Editing a nanobody against a Psychrobacter carrier domain-containing protein

The target was a carrier domain-containing protein from Psychrobacter.

Target sequence: MTHEKIMKLVANTIEETFMVDATEVTRDTVAIDISGWDSLSHTILLSNIEDQLDQTLDLEELDFKNVGDLVDFIIKQVNSSL

Starting nanobody, numbered sequentially along the chain: QVQLVESGGGSVQPGESLRLSCQASGRSISNLVLAWYRQAPGKQRELVARILADGRTRYGDSAWGRFTISRDNTRNTVYLQMTSLNVEDTAVYYCNGILPWSGGGMTLRSYWGRGTQVTVSS

This is the structural model for those sequences.
Amino acid sequence: MTHEKIMKLVANTIEETFMVDATEVTRDTVAIDISGWDSLSHTILLSNIEDQLDQTLDLEELDFKNVGDLVDFIIKQVNSSL
Amino acid sequence: QVQLVESGGGSVQPGESLRLSCQASGRSISNLVLAWYRQAPGKQRELVARILADGRTRYGDSAWGRFTISRDNTRNTVYLQMTSLNVEDTAVYYCNGILPWSGGGMTLRSYWGRGTQVTVSS
Repeated sequence: MTHEKIMKLVANTIEETFMVDATEVTRDTVAIDISGWDSLSHTILLSNIEDQLDQTLDLEELDFKNVGDLVDFIIKQVNSSL
Repeated sequence: QVQLVESGGGSVQPGESLRLSCQASGRSISNLVLAWYRQAPGKQRELVARILADGRTRYGDSAWGRFTISRDNTRNTVYLQMTSLNVEDTAVYYCNGILPWSGGGMTLRSYWGRGTQVTVSS
């Protein structure tokens, strides 16, 4: 899947999880910008992304700060399963 | 700092059941994402089962319908009930814990147990 497809999937999942407008989600969006995004709901978002991908993500130690880093992580996971 | 210790592994015959346990120390598991992974010789480590802090579960393809992950927060323990075991289930099984982190960064911290051997042979 392309970066654009994964970015759209993540933005739509953020919209569904937190009830925000997906068109306002960018690579630079941080968790504090979105009401309801905290440590617990972060894991719920990841689970919702797995549902949309129909693919399990290996949750490992991740040090990232914005949505762009999350998208890049997902791309890496999806491409490594090829 | 979290320490995870697996137990309950062993040798069994095809068709039998085992229950694996993972005892956590250093922190309550109530806020952790907990999982079992396995690695057979010569293969990549794969997810068997995961359970979120709110109790939602996800299973890897290899576990389909045969394994059940559960958590007991009062005993600080996560379990994997395995049934209908076959030779392909032979592997080292690892307990994994993820501590989510909030704020301006979305950092996850990962903790791993040392593993417990499960061997299925006739």

All structures and binding outcomes here are predictions, with no measured affinities behind them.

Trial 1 made the edit L108F in the binder's CDR3 and ranked worse than its parent, the starting design. L108 had rested against target L62 and shared a backbone hydrogen bond with it. Phenylalanine can make the same backbone bond, so its larger, rigid ring may have been the difficulty, but the variant could not be placed reliably on the target.

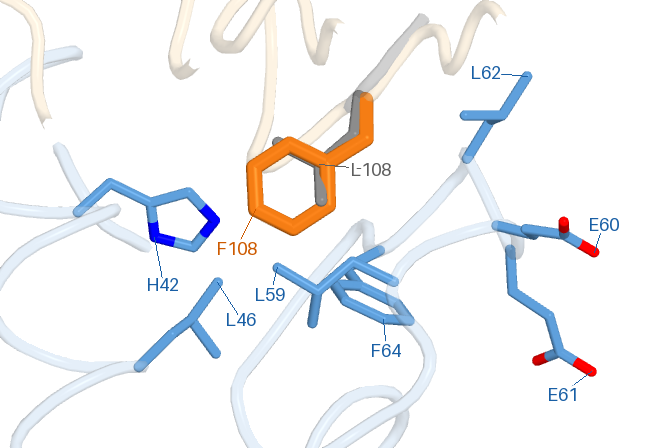
L108F near target L59, L62 and F64, with the old side chain in gray, the new one in orange and target residues in blue. These views use one predicted model apiece and draw its polar contacts as dashes; the text goes by what most predictions agree on, which may be fewer bonds.

Trial 2 combined R56L in CDR2 with G105R in CDR3, and the pair was predicted to impair binding. Binder R56 had lain against target I44, while G105 had no stable partner. Leucine shortened the reach of one position and arginine added bulk to the other, but without a dependable model neither could be singled out.

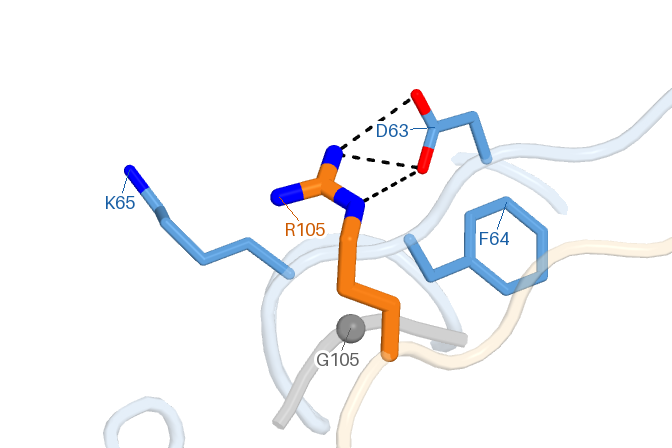
G105R beside target D63, F64 and K65.

Trial 3, with R50K, R56K and R58S in CDR2, ranked worse. Binder R50 had formed a salt bridge with target E50 and a hydrogen bond to the backbone of target L57. Binder R58 had paired with target E50 and D51 and hydrogen-bonded to S47. Lysine keeps the charge without arginine's broad hydrogen-bonding head, and serine keeps neither, which plausibly suited this acidic patch less well. The new arrangement was uncertain.

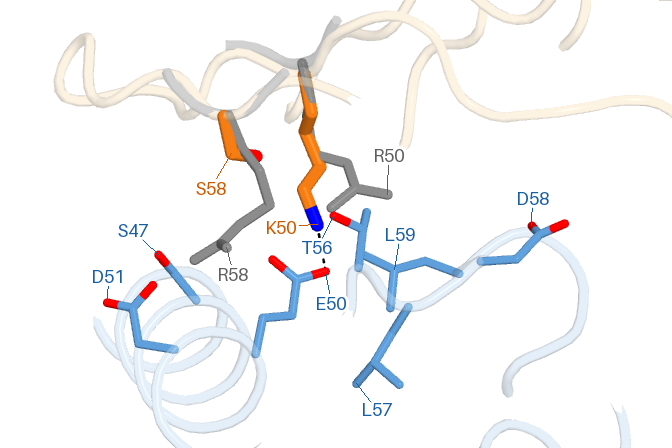
R50K and R58S with target S47, E50, D51 and L57.

In trial 4, A53P in CDR2 and S102Q in CDR3 together ranked worse. Binder A53 had only grazed target L40, and S102 had made no lasting contact. The variant had no trustworthy placement, and these sparse contacts did not explain the result.

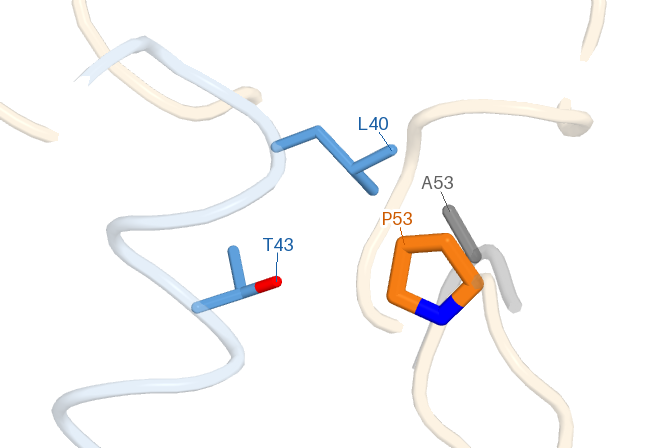
A53P near target L40 and T43.

Trial 5 introduced P100V, S102Q and S110A in CDR3 and was predicted to improve binding. Binder P100 had sat against target S39 and T43, whereas valine met S39 and H42 on the same helix. Q102 brushed target W37, D38 and S39, and A110 kept the serine's contact with target E60 but not E61. Binder M106 exchanged target A31 and N66 for D38 and S39, and binder R109 lost its salt bridge to target E61. Removing the rigid proline may have let the loop settle differently, though no edit was tested alone. This design became the parent.

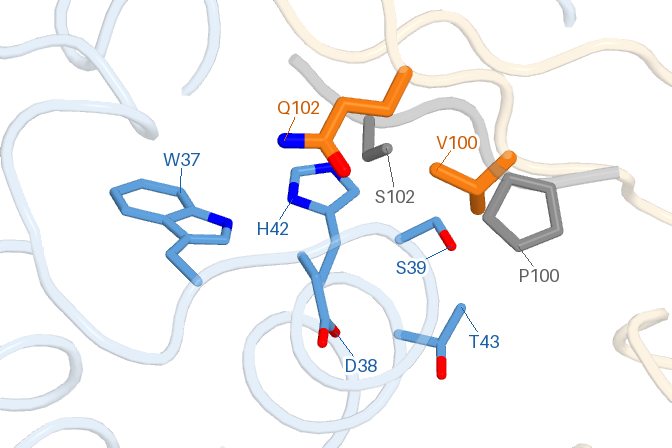
P100V and S102Q with target W37, D38, S39, H42 and T43.

Trial 6 made the single CDR3 edit T107D, which ranked far worse. Threonine had hydrogen-bonded to target D63, and aspartate instead put a negative charge beside that acid. Binder V100 also lost target H42, and M106 lost target D38 and S39, although some new packing appeared nearby. Repulsion in place of a hydrogen bond was the likely cause.

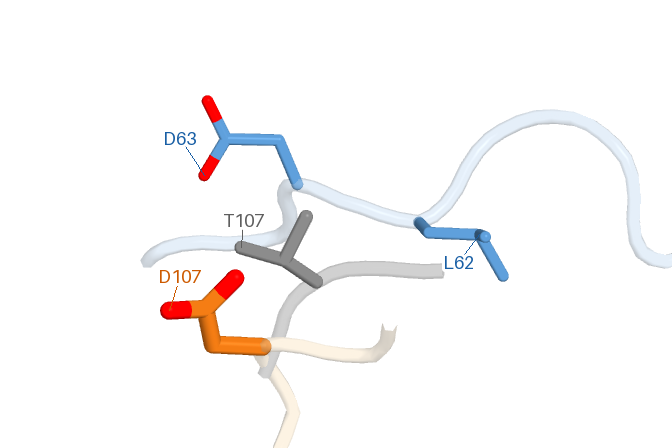
T107D beside target L62 and D63.

Trial 7 joined D54Y in CDR2 to G105K and L108P in CDR3, and was predicted to impair binding severely. Binder D54 had only skimmed target I44, as G105 had target F64 and K65. L108, however, had packed against target F64 and bonded to the backbone of target L62. Proline lacks an amide hydrogen and fits poorly into such strand pairing, making it a reasonable suspect, although no reliable complex emerged to confirm this.

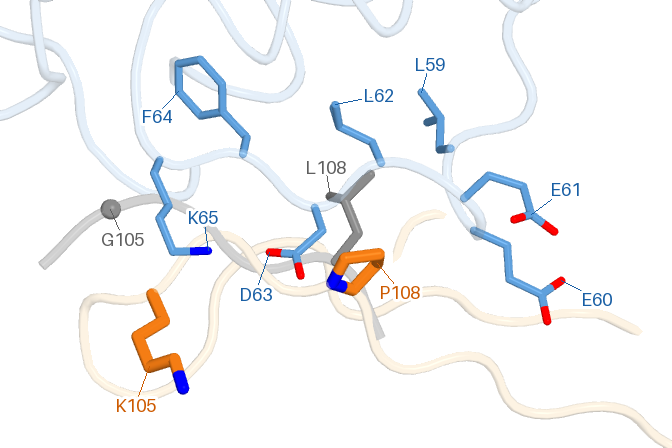
L108P and G105K along target L62, D63, F64 and K65.

Trial 8 changed CDR3 with I98L, M106L and L108N, and ranked far worse. Binder I98 had touched target L59, and M106 had spread over target W37, D38, S39, H42 and F64, with a backbone hydrogen bond to F64. The edits reshaped both side chains and made position 108 polar. A poorer hydrophobic fit was plausible, but the variant's position remained unresolved.

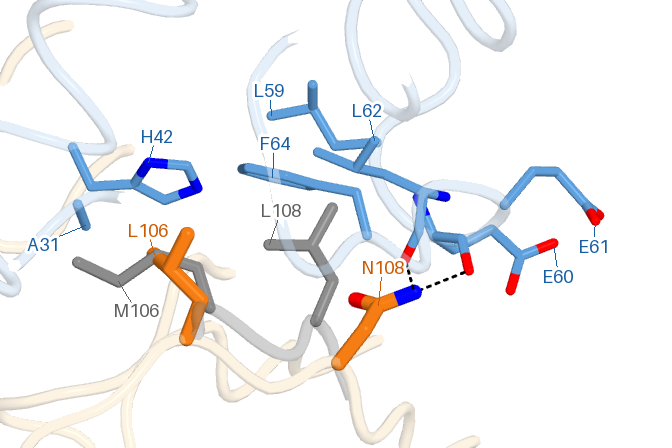
M106L and L108N among target H42, L59, L62 and F64.

Trial 9 paired A53P in CDR2 with G104E in CDR3 and ranked better. Proline packed against target L40, which alanine had scarcely reached, and binder V100 gained contact with target T43. E104, like the glycine before it, had no consistent partner. The added nonpolar contact may have helped, but A53P had also been part of the poorer design in trial 4, so it could not take the credit alone. Both edits were carried into the new parent.

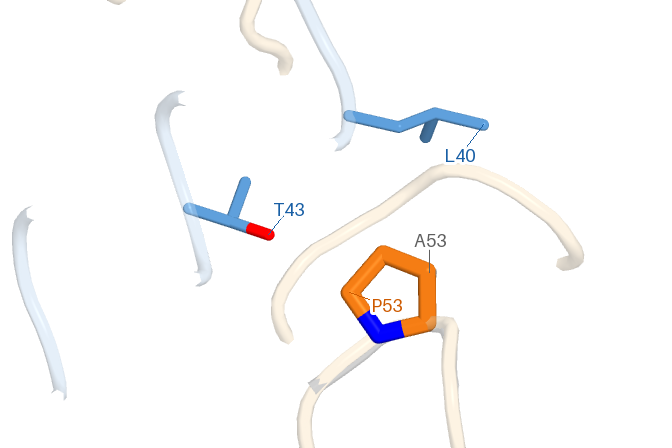
A53P alongside target L40 and T43.

In trial 10, R56H in CDR2 and T107K in CDR3 were predicted to impair binding. K107 replaced the hydrogen bond to target D63 with a salt bridge, but H56 gave up the arginine's packing on target I44. Binder R58 lost target T56, and M106 lost its packing on target F64 while gaining A31. The new charge pair apparently did not make up for the lost packing, though the edits' separate effects were unknown.

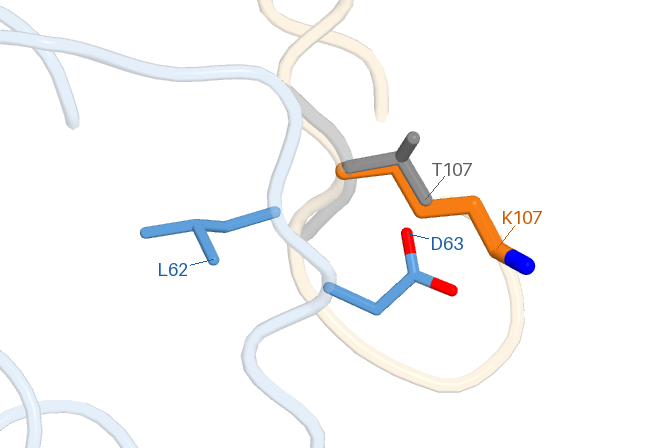
T107K beside target L62 and D63.

Trial 11, W101E in CDR3, ranked better and became the parent. Tryptophan had made only glancing contact with target S39, glutamate made none that persisted, and binder V100 lost its contact with target T43. The gain belonged to this edit, yet the contacts did not account for it. Perhaps a polar side chain suited a position so little engaged with the target.

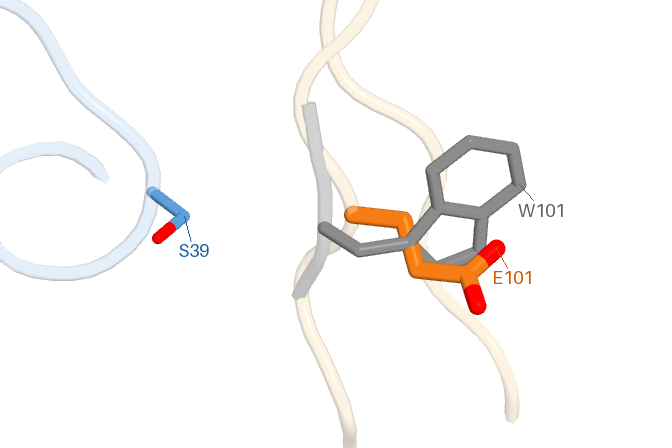
W101E near target S39.

Trial 12 brought together R50G and R58Y in CDR2 and I98L in CDR3, and ranked far worse. The edits removed the arginines that had paired with target E50 and D51, and altered both R50 and I98 where they had leaned on target L59. No convincing complex was obtained. As in trial 3, weaker complementarity to the acidic patch was a likely contributor.

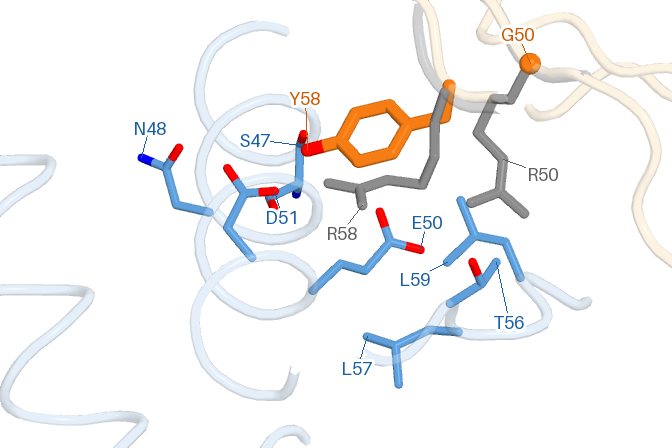
R58Y and R50G, laid onto the parent's pose, with target S47, E50, D51 and L59.

Trial 13 made R56I in CDR2 with V100L and M106H in CDR3, a set predicted to impair binding greatly. Binder R56 had covered target I44, while V100 and M106 had both met target S39 and H42. A longer branch at 100 and a polar ring in place of flexible methionine might have crowded that shared surface, but the modelled geometry was too uncertain to tell.

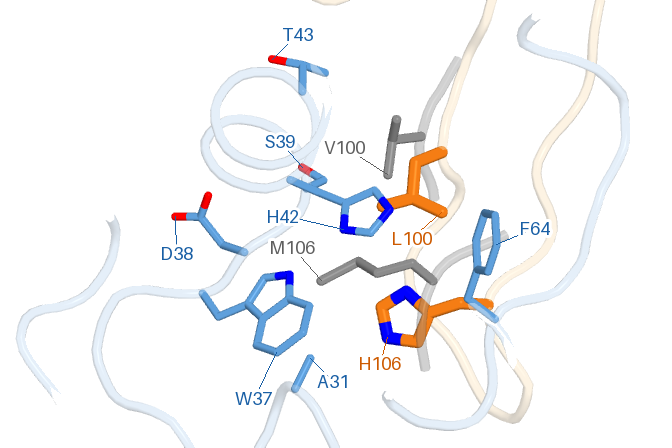
M106H and V100L, laid onto the parent's pose, with target W37, S39, H42 and F64.

With V33L in CDR1 and R58D in CDR2, trial 14 ranked worse. Leucine kept the valine's contact with target T43. Aspartate lost the arginine's hydrogen bonds to target S47 and its salt bridges to E50 and D51, and set a like charge near E50. Binder N31 also came away from target L40. The charge reversal seemed the likelier cause, though it was not isolated.

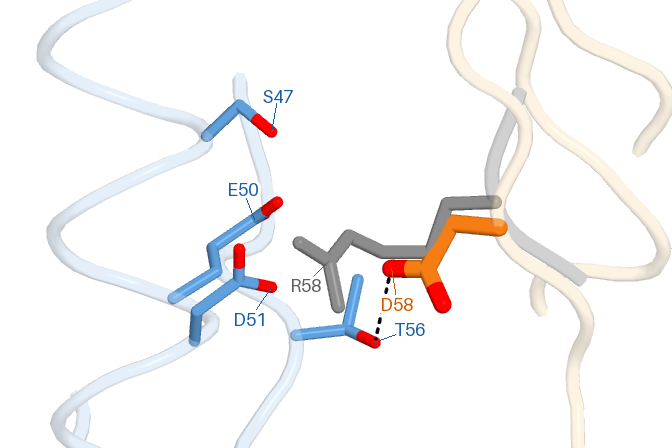
R58D with target S47, E50, D51 and T56.

Trial 15 tested V100E in CDR3, and it ranked far worse. Valine had fitted against target S39 and H42, while the glutamate variant could not be positioned with confidence. Both proline and valine had packed here, suggesting a site that accepted compact nonpolar side chains more readily than a longer, charged one that needs water around it.

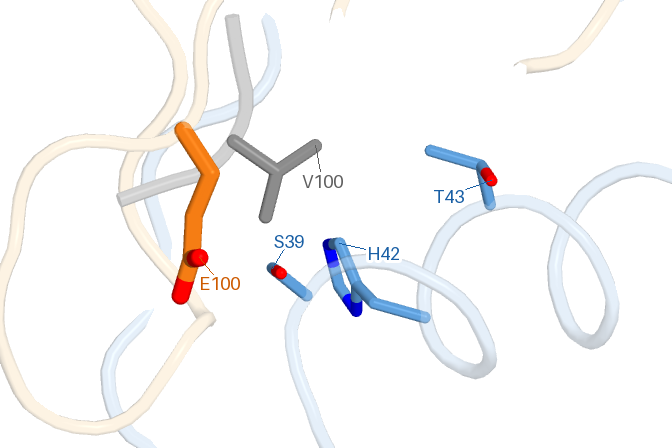
V100E near target S39, H42 and T43.

Trial 16, R109K in CDR3, ranked about level with the parent, which was retained. Arginine and lysine each made only marginal contact with target E61. The salt bridge had already gone in trial 5, so a swap that kept the charge probably had little to disturb.

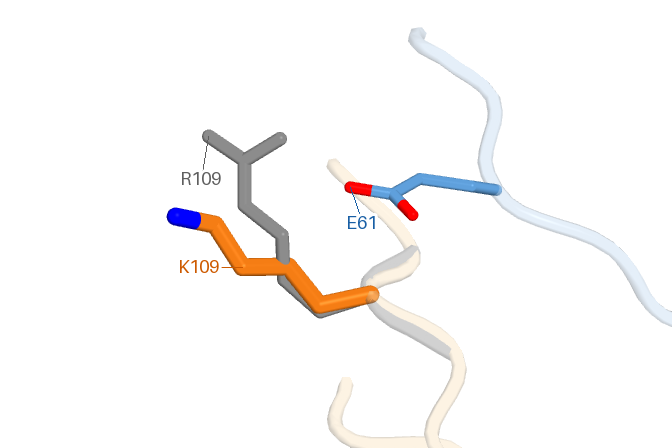
R109K beside target E61.

In trial 17, the CDR3 edit L108R was predicted to impair binding sharply. Leucine had packed against target L59 and F64 and held the backbone hydrogen bond to L62. Arginine lost these and merely skirted target L59 through D63. Binder R50 lost its bond to target L57 and framework L47 lost target T56, and new contacts with target I44 and E60 evidently did not compensate. Together with L108F, this suggested that the site needed leucine's shape as well as its hydrophobicity.

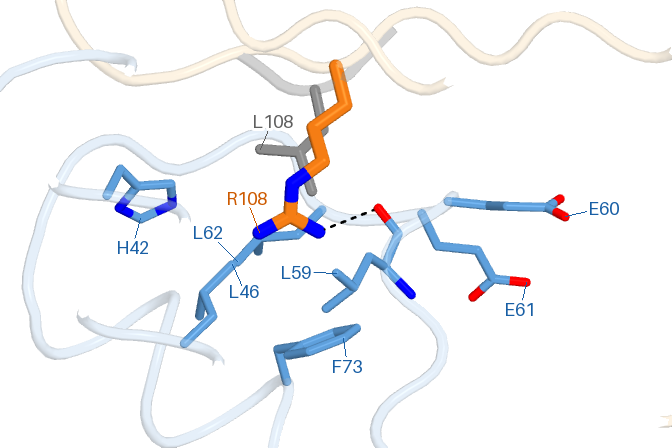
L108R among target H42, L46, L59, L62 and F73.

Trial 18 combined V33H in CDR1 with A110K in CDR3 and ranked far worse. In the parent, V33 lay against target T43 and A110 against target E61. Lysine might have been expected to suit that acidic neighbor, but both edits put larger polar groups where small ones had packed. Crowding at either site was possible, though no dependable structure showed it.

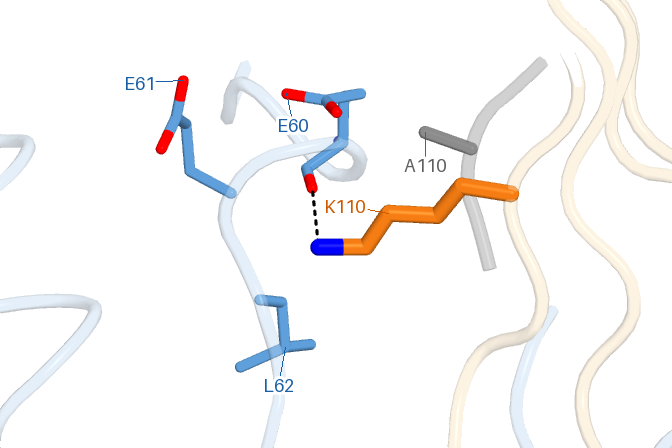
A110K near target E60, E61 and L62.

The best design overall came from trial 11. It carried A53P, P100V, W101E, S102Q, G104E and S110A, ranked far better than the start, and had a confidently predicted interface.

Final sequence: QVQLVESGGGSVQPGESLRLSCQASGRSISNLVLAWYRQAPGKQRELVARILPDGRTRYGDSAWGRFTISRDNTRNTVYLQMTSLNVEDTAVYYCNGILVEQGEGMTLRAYWGRGTQVTVSS

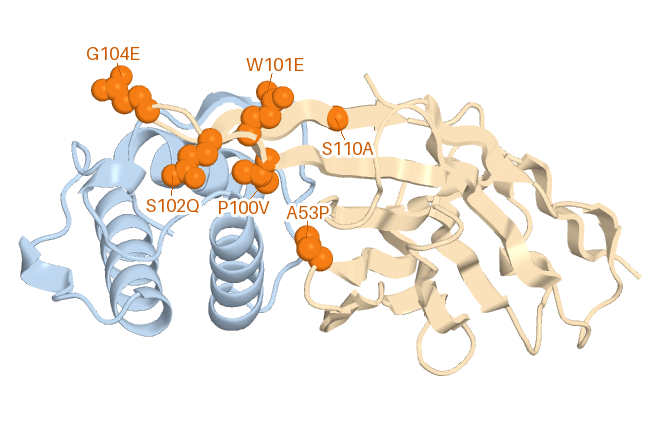
The whole final complex, with the target in pale blue, the binder in pale orange and side chains that differ from the start as orange spheres.

Against this target, the predictions favored arginines at binder positions 50 and 58, facing target E50 and D51 and hydrogen-bonding to L57 and S47. They also favored a CDR3 paired backbone to backbone with the target strand from L62 to F64. That stretch of the binder used flexible methionine at 106, neutral threonine at 107 to hydrogen-bond with target D63, and leucine at 108 to pack against target L59 and F64.

Around these anchors, the preferred binder set modest nonpolar side chains, V33, L52, P53 and V100, against the target helix from S39 to T43. It kept R56 on target I44, I98 on target L59 and a small A110 by target E61. Glutamate was accommodated at binder 101 and 104, away from steady contact, and lysine served about as well as arginine at 109. The predictions argued most clearly against an acid at binder 100 or 107 and against phenylalanine or arginine at 108. Replacing binder R50, R56, R58, V33, I98 or M106 also consistently ranked worse, although that evidence came only from combined edits.